Scientist: The target is a KTSC domain-containing protein from Bacteroidota, possibly just one domain of it.

Target sequence: MKRIIEYRKLFNVTREANLADLKKVYRNLVKEWHPDKFQDGDPKKEEAELKSQEIIEAYSFLVSISPETHALTKDEYTEVINTEMIEDFQYKGMALKITFQNGNVYEYFNVQPSVYNKMRSTPTLERFARRHILSSYTFRKVMNTKGDN

Starting minibinder: GDRMLELVYEFAVRQFARARTPQDRRQVVIIFLIHVAALVSDADEEEILSRIPSLGLSRRTKAELEALMRREYERGLRRLQ

This is the structural model for those sequences.
């Protein structure tokens, strides 16, 4: 949750922003912070480099949660959620992270504790997830860091 | 050069190196192409591919990245421009 709120604040957008809205804001932020606007040795150039990296990360994140981006990968997502067993799931700060046995990981946002508690107790984990979670929340595909230190 | 575009390429290459599944690699490429579409008006497929520098990726990994970029560009990312 904190990353969604932080990035939407940086872009000054609401959850209703579509890809066209995000693109417009991205272009404006790039125009403001483009490192090439500053001469070598200017302290503002180093600041602009760091800000630009933050803008890139924010745009990447906000694009990754967009329904328009999900439409580009819909067949792939549908295959994963209908054919793969769930290996593990973790819940923190209203965000639910689900790892599938093929190694793919998805993060679902604003999931209430009551939904998580039902998920923990269900005898039909994949069926429960498909019915109540996998098509019901803002989500993004994330990289599997299990085994990284 | 364009320092902002360089930063976008560097970010994409770092994410691609971290990707563990074909689906991760595809997601990295899709997001990268969306960045480029936002920053470069009317960028065509060959112009996008020509901007993949020698970033310490193996020859096989570069070929995989290029193949995914061609596929995703044709699949419809052109329409997001």
């Amino acid at each position: 949750m904190k990353r969604i709120i932080e990035y939407r604040k940086l872009f000054n957008v609401t959850r209703e922003a579509n890809l066209a809205d995000l693109k417009k804001v991205y272009r404006n932020l790039v125009k403001e912070w483009h490192p090439d606007k500053f001469q070598d040795g200017d302290p503002k150039k180093e600041e602009a480099e760091l800000k630009s990296q933050e803008i890139i990360e924010a745009y990447s994140f906000l694009v990754s949660i967009s329904p328009e981006t999900h439409a580009l990968t819909k067949d792939e997502y549908t295959e994963v959620i209908n054919t793969e067993m769930i290996e593990d799931f973790q819940y923190k700060g209203m965000a639910l992270k689900i790892t599938f046995q093929n190694g793919n990981v998805y993060e679902y946002f604003n999931v209430q504790p009551s939904v998580y508690n039902k998920m923990r107790s269900t005898p039909t984990l994949e069926r429960f997830a498909r019915r109540h979670i996998l098509s019901s929340y803002t989500f993004r595909k994330v990289m599997n860091t299990k085994g990284d230190n | 050069g364009d320092r902002m575009l360089e930063l976008v390429y560097e970010f994409a290459v770092r994410q691609f190196a971290r990707a563990r599944t074909p689906q991760d690699r595809r997601q990295v490429v899709i997001i990268f192409l969306i960045h480029v579409a936002a920053l470069v008006s009317d960028a065509d497929e060959e112009e996008i591919l020509s901007r993949i520098p020698s970033l310490g990726l193996s020859r096989r990994t570069k070929a995989e990245l290029e193949a995914l970029m061609r596929r995703e560009y044709e699949r419809g990312l052109r329409r997001l421009q």

Colleague: The structures are modeled, so every effect on binding is a prediction, not a measurement.

Scientist: What does L7S+R20K+L39K do to the binder?

Colleague: It is predicted to weaken binding greatly. Binder position 20 trades its salt bridge with target D148 for contact with N144. K39 keeps target Y26 but loses V30, and S7 only grazes the target, as L7 did. Putting charge beside that hydrophobic patch may hurt, but no swap is isolated.

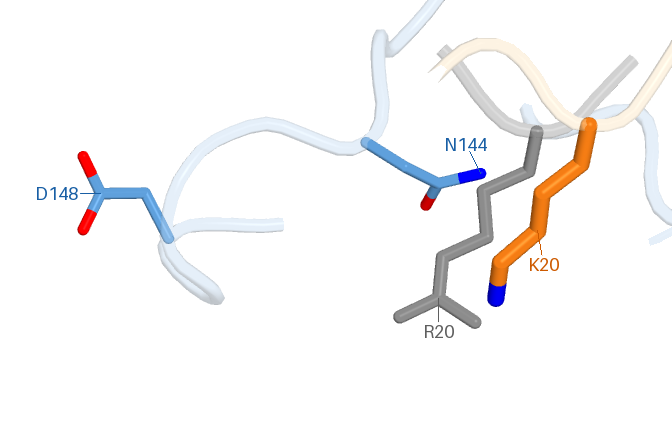
R20K near target N144 and D148, with the old side chain gray, the new one orange and target residues blue. Each close-up shows one of several predicted models, with close polar atoms joined by dashes; the discussion ignores those that don't recur across predictions.

Scientist: And M4F+R20E?

Colleague: This pair is predicted to strengthen binding and becomes the working design. Binder F4 keeps methionine's contacts with target V30, H34, S52 and I56 and adds Y26 and P35, so the ring may fill that site better. E20 leaves target D148 for K146. Either swap could be responsible.

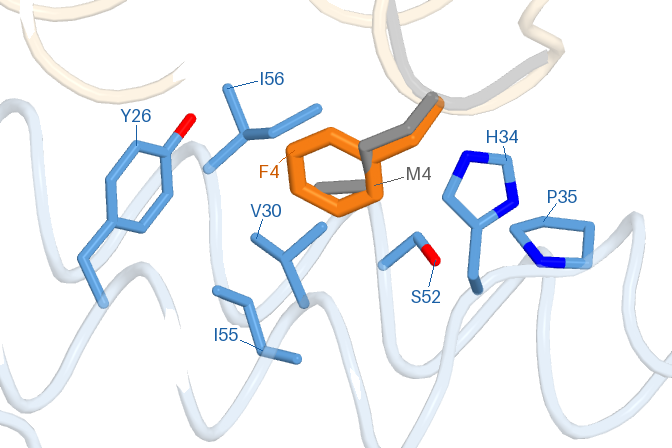
M4F among target Y26, V30, H34, P35, S52 and I56.

Scientist: What about V8W+R26E+Q27S?

Colleague: Much weaker binding is predicted. Binder R26 formed salt bridges with target D75 and E76 and a hydrogen bond to L72's backbone. E26 loses these and sets a negative charge near E76, a plausible penalty. S27 moves from target K141 to M143, while W8 still meets only I56.

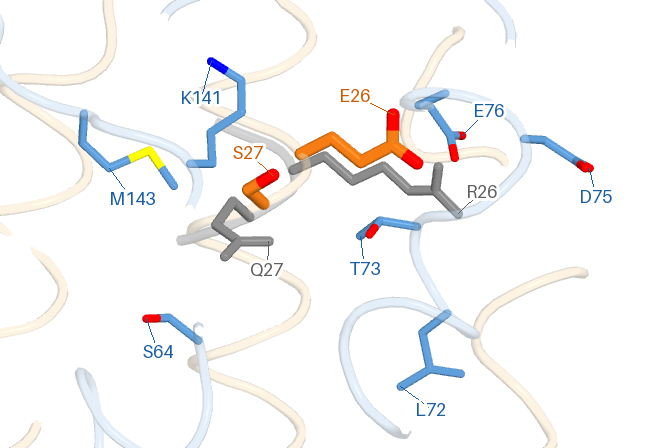
R26E and Q27S near target L72, D75, E76, K141 and M143.

Scientist: And R26H alone?

Colleague: That is predicted to weaken binding. Histidine rests against target E76 and hydrogen-bonds to it, but apparently this cannot replace the salt bridges and the bond to L72.

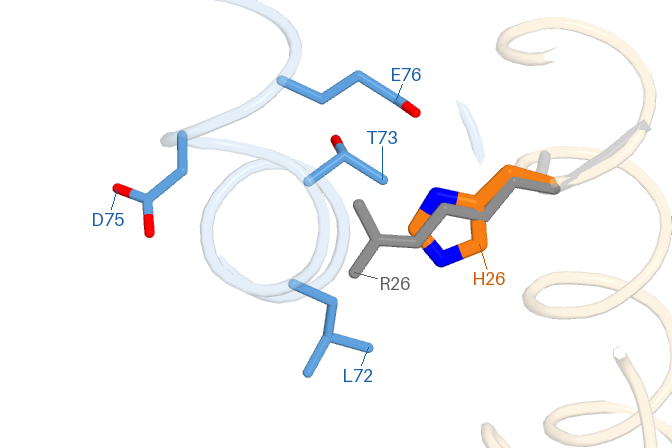
R26H beside target L72, D75 and E76.

Scientist: How does R18A fare?

Colleague: Predicted binding is about unchanged, so the working design stands. Arginine lay against target T145, whereas alanine just brushes it and N144. The long side chain seems dispensable here.

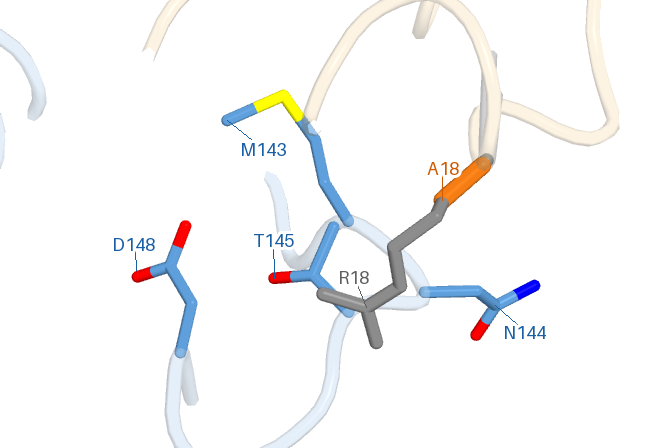
R18A near target M143, N144 and T145.

Scientist: What happens with R3S+Q15N+L39F?

Colleague: Together they are predicted to weaken binding. Binder S3 hydrogen-bonds to target D36 but gives up arginine's salt bridge with E49 and contact with P35. N15 and F39 keep their partners, making position 3 the likeliest cost, though it isn't isolated.

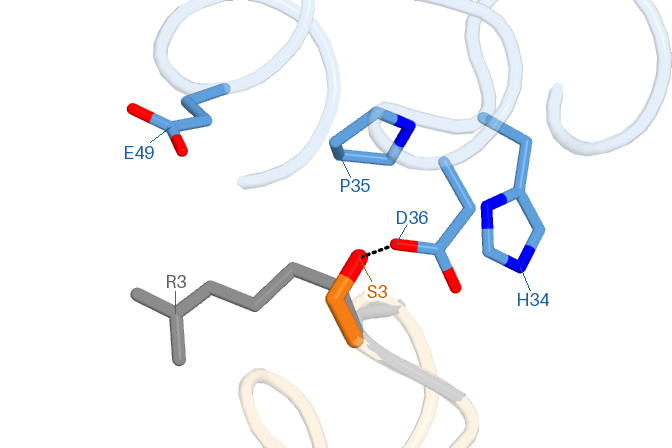
R3S near target P35, D36 and E49.

Scientist: And R26W?

Colleague: The prediction is that it strengthens binding, and it joins the working design. Tryptophan drops the salt bridges and the L72 bond, keeping only contact with target E76. Elsewhere, binder V28 reaches target M143 and V40's backbone bonds to R27. A broad ring may seat better than histidine, but the contacts don't fully explain the gain.

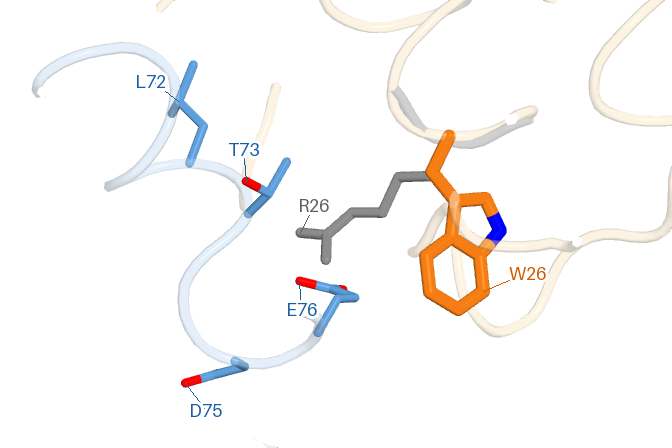
R26W beside target L72, D75 and E76.

Scientist: What does F4V+E45Q do?

Colleague: It leaves predicted binding much the same and isn't kept. Of phenylalanine's partners, V4 retains just target V30 and H34. Q45 exchanges salt bridges with target K23 and R27 for contact with L19 and a hydrogen bond to Y59. The swaps might offset each other, or the ring may matter less than its contacts suggest.

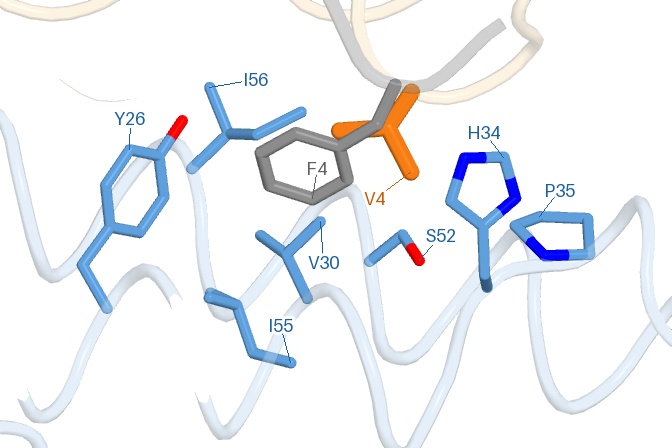
F4V among target Y26, V30, H34, P35, S52 and I56.

Scientist: And D2P?

Colleague: No real change is predicted, so binder D2 stays. Proline removes both a hydrogen bond to target H34 and a like charge near D36, and those effects may cancel.

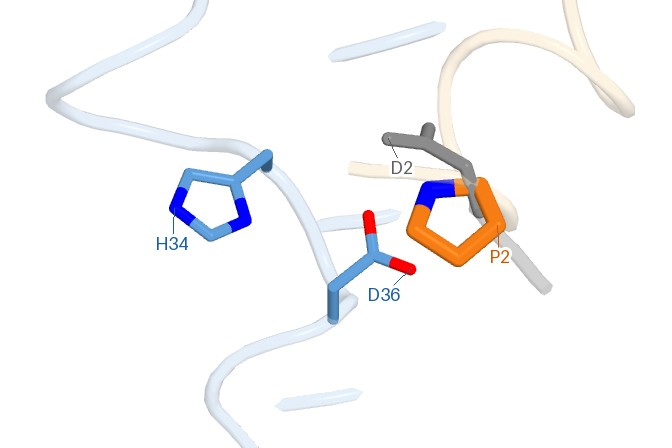
D2P near target H34 and D36.

Scientist: How about D24E+A38K?

Colleague: That combination is predicted to weaken binding sharply. Binder A38 nestled against target K23, Y26 and Y59, its backbone bonded to R27, while K38 finds no lasting partner. A long, positive side chain probably suits that snug, basic site poorly. E24 also loses the salt bridge to target K141, so the blame may be shared.

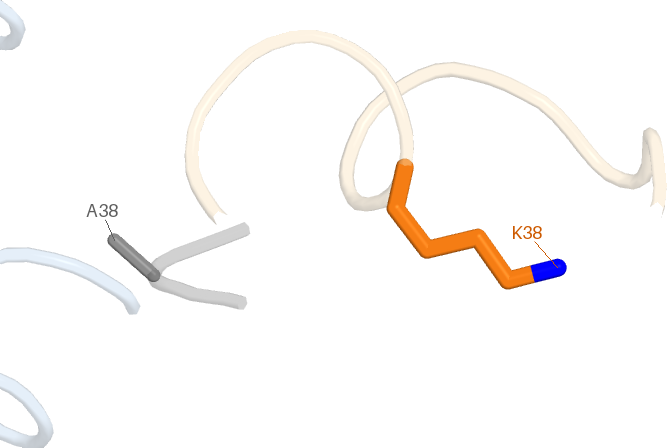
A38K, with the old binder laid onto the new pose and no target residue close enough to draw.

Scientist: What about H35V?

Colleague: Valine is predicted to weaken binding. Histidine hydrogen-bonded to target Y26 and S60 while lying against Y26, I56 and Y59. V35 keeps Y59 and bonds to Y26 through its backbone, but loses S60 and I56. The site seems to favor a ring that also makes hydrogen bonds.

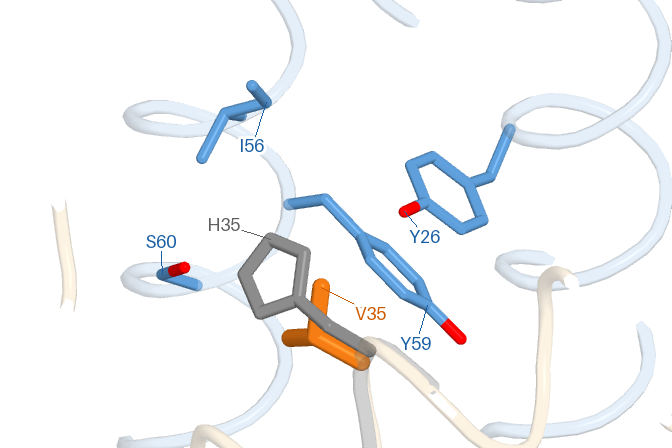
H35V among target Y26, I56, Y59 and S60.

Scientist: And A38I+E45Y+I52N?

Colleague: Predicted binding weakens. Binder I38 gains side-chain contact with target R27 but loses Y59. Y45 trades the K23 and R27 salt bridges for L19, and polar N52 lets go of target L72. Crowding at 38 or lost hydrophobic contact at 52 could each contribute.

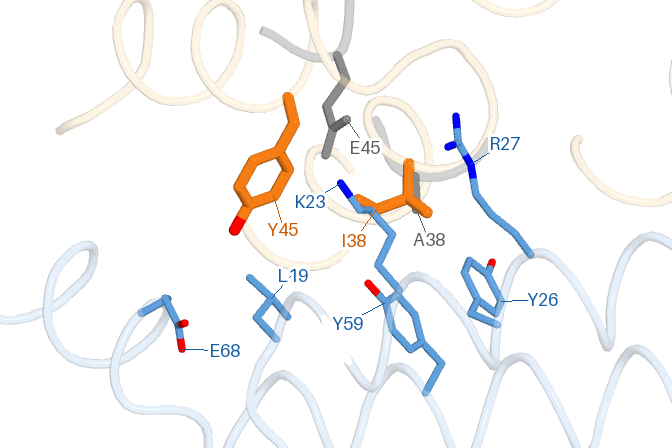
A38I and E45Y near target L19, K23, Y26, R27 and Y59.

Scientist: What does S41E do?

Colleague: It is predicted to weaken binding substantially. Serine only skimmed target R27, and glutamate forms a salt bridge with it. However, binder V40 loses its backbone bond to R27 and D42 loses its own salt bridge there. The new pairing seems to displace a better network.

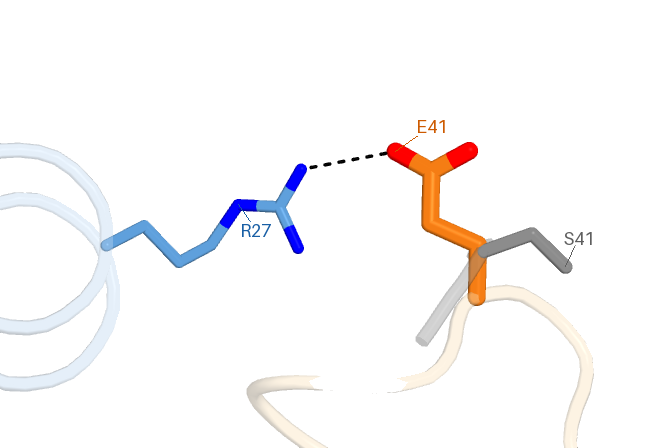
S41E beside target R27.

Scientist: And F4M+E20R+H35Q?

Colleague: These are predicted to weaken binding by a wide margin. Binder M4 loses target Y26 and P35, and R20 lacks even glutamate's faint contact with T145 and K146. Q35 bonds to target I56's backbone and keeps Y59, but drops the bonds to Y26 and S60. That echoes H35V, though all three may contribute.

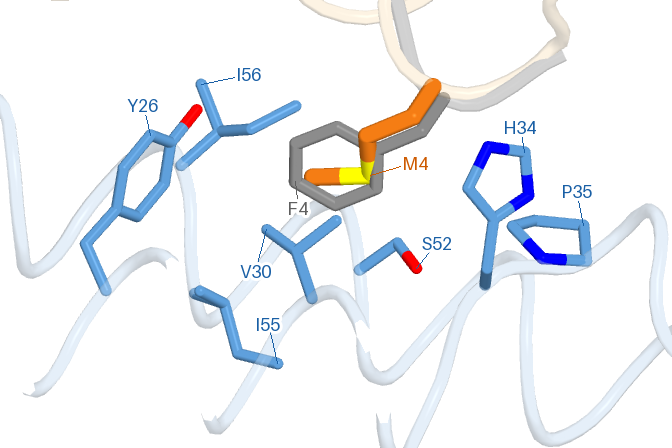
F4M among target Y26, V30, H34, P35, S52 and I56.

Scientist: How does Q15F+H35N+L39V fare?

Colleague: Far weaker binding is predicted, and the binder cannot be placed reliably. Previously, binder Q15 met target M143, H35 bonded to Y26 and S60, and L39 touched Y26 and V30. Losing the histidine is a reasonable suspect, but there are no trustworthy new contacts to check.

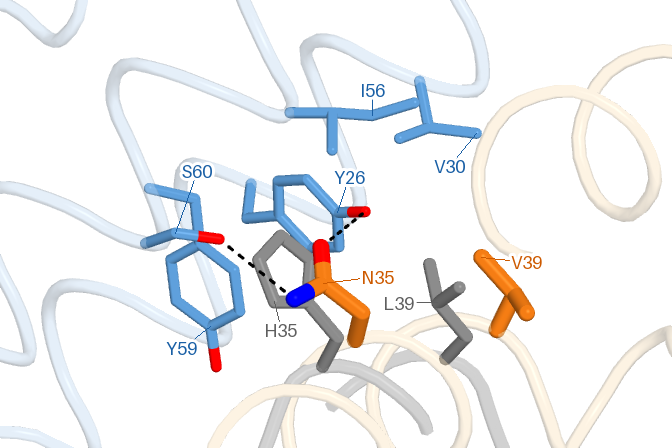
H35N and L39V with target Y26, V30, I56, Y59 and S60.

Scientist: What about D24A+L39I+E45A?

Colleague: This set is predicted to strengthen binding and enters the working design. Binder A24 gives up the salt bridge with target K141 but stays against M143. I39 keeps Y26, loses V30 and adds a backbone bond to R27. A45 swaps its K23 and R27 salt bridges for contact with L19. The binder also repositions, bringing its F11 to target M143 and its R18 backbone to T145. Smaller side chains may permit that fit, though no swap earns the credit alone.

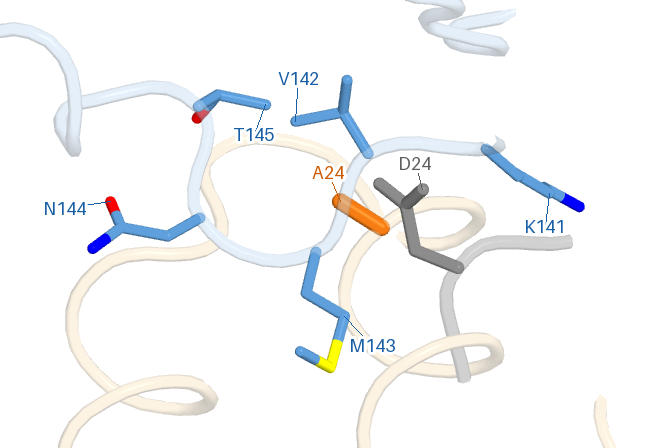
D24A near target K141, M143, N144 and T145.

Scientist: And E20Y+I52L?

Colleague: The pair is predicted to weaken binding markedly. Binder E20 now hydrogen-bonds to target T145 and touches K146, whereas tyrosine hardly reaches T145. Binder R18's backbone bonds to T145 vanish too. L52 gains contact with target L72, so disruption around T145 looks the likelier cause.

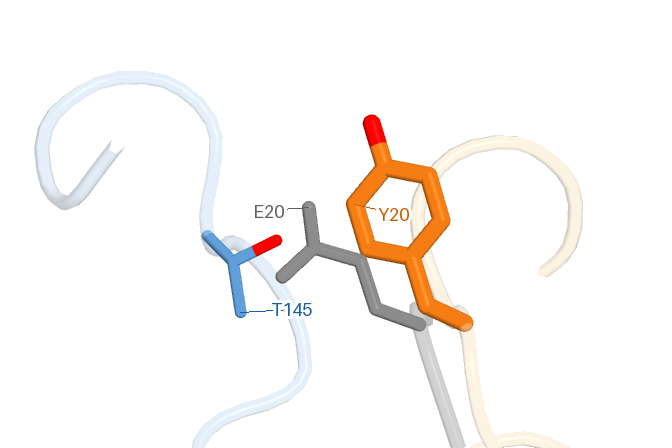
E20Y near target T145, with the old binder laid onto the new pose.

Scientist: Which design is best overall?

Colleague: The one carrying M4F+R20E+D24A+R26W+L39I+E45A. Its modeled interface is confident, and it is predicted to bind far more strongly than the start.

Final sequence: GDRFLELVYEFAVRQFARAETPQARWQVVIIFLIHVAAIVSDADAEEILSRIPSLGLSRRTKAELEALMRREYERGLRRLQ

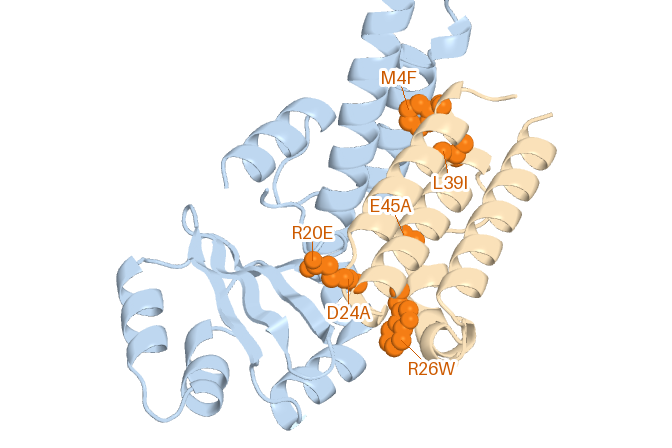
The final complex, with the target pale blue, the binder pale orange and side chains that differ from the start as orange spheres.

Scientist: So what does this target want from a binder?

Colleague: The predictions favor hydrophobic cover over target Y26, V30, I56, Y59 and V63, supplied by binder F4, V8, F11, I34 and I39, with histidine at 35 bonding to target Y26 and S60. They favor small alanine at binder 38 and, less certainly, arginine at 3 for target E49. Around target M143, the best design uses nonpolar F11, A24, V28 and I31, with E20 bonding to target T145. Tryptophan is preferred at binder 26, while 2 and 18 appear tolerant.

The predictions argue against replacing binder H35, or placing glutamate at 41 or histidine at 26. From combined swaps, they also caution against bulk at 38, lysine at 39, acid at 26 and tyrosine at 20. Fit seems to count for more than salt bridges here: each improvement gives up at least one, and S41E adds one yet is predicted to bind much more weakly.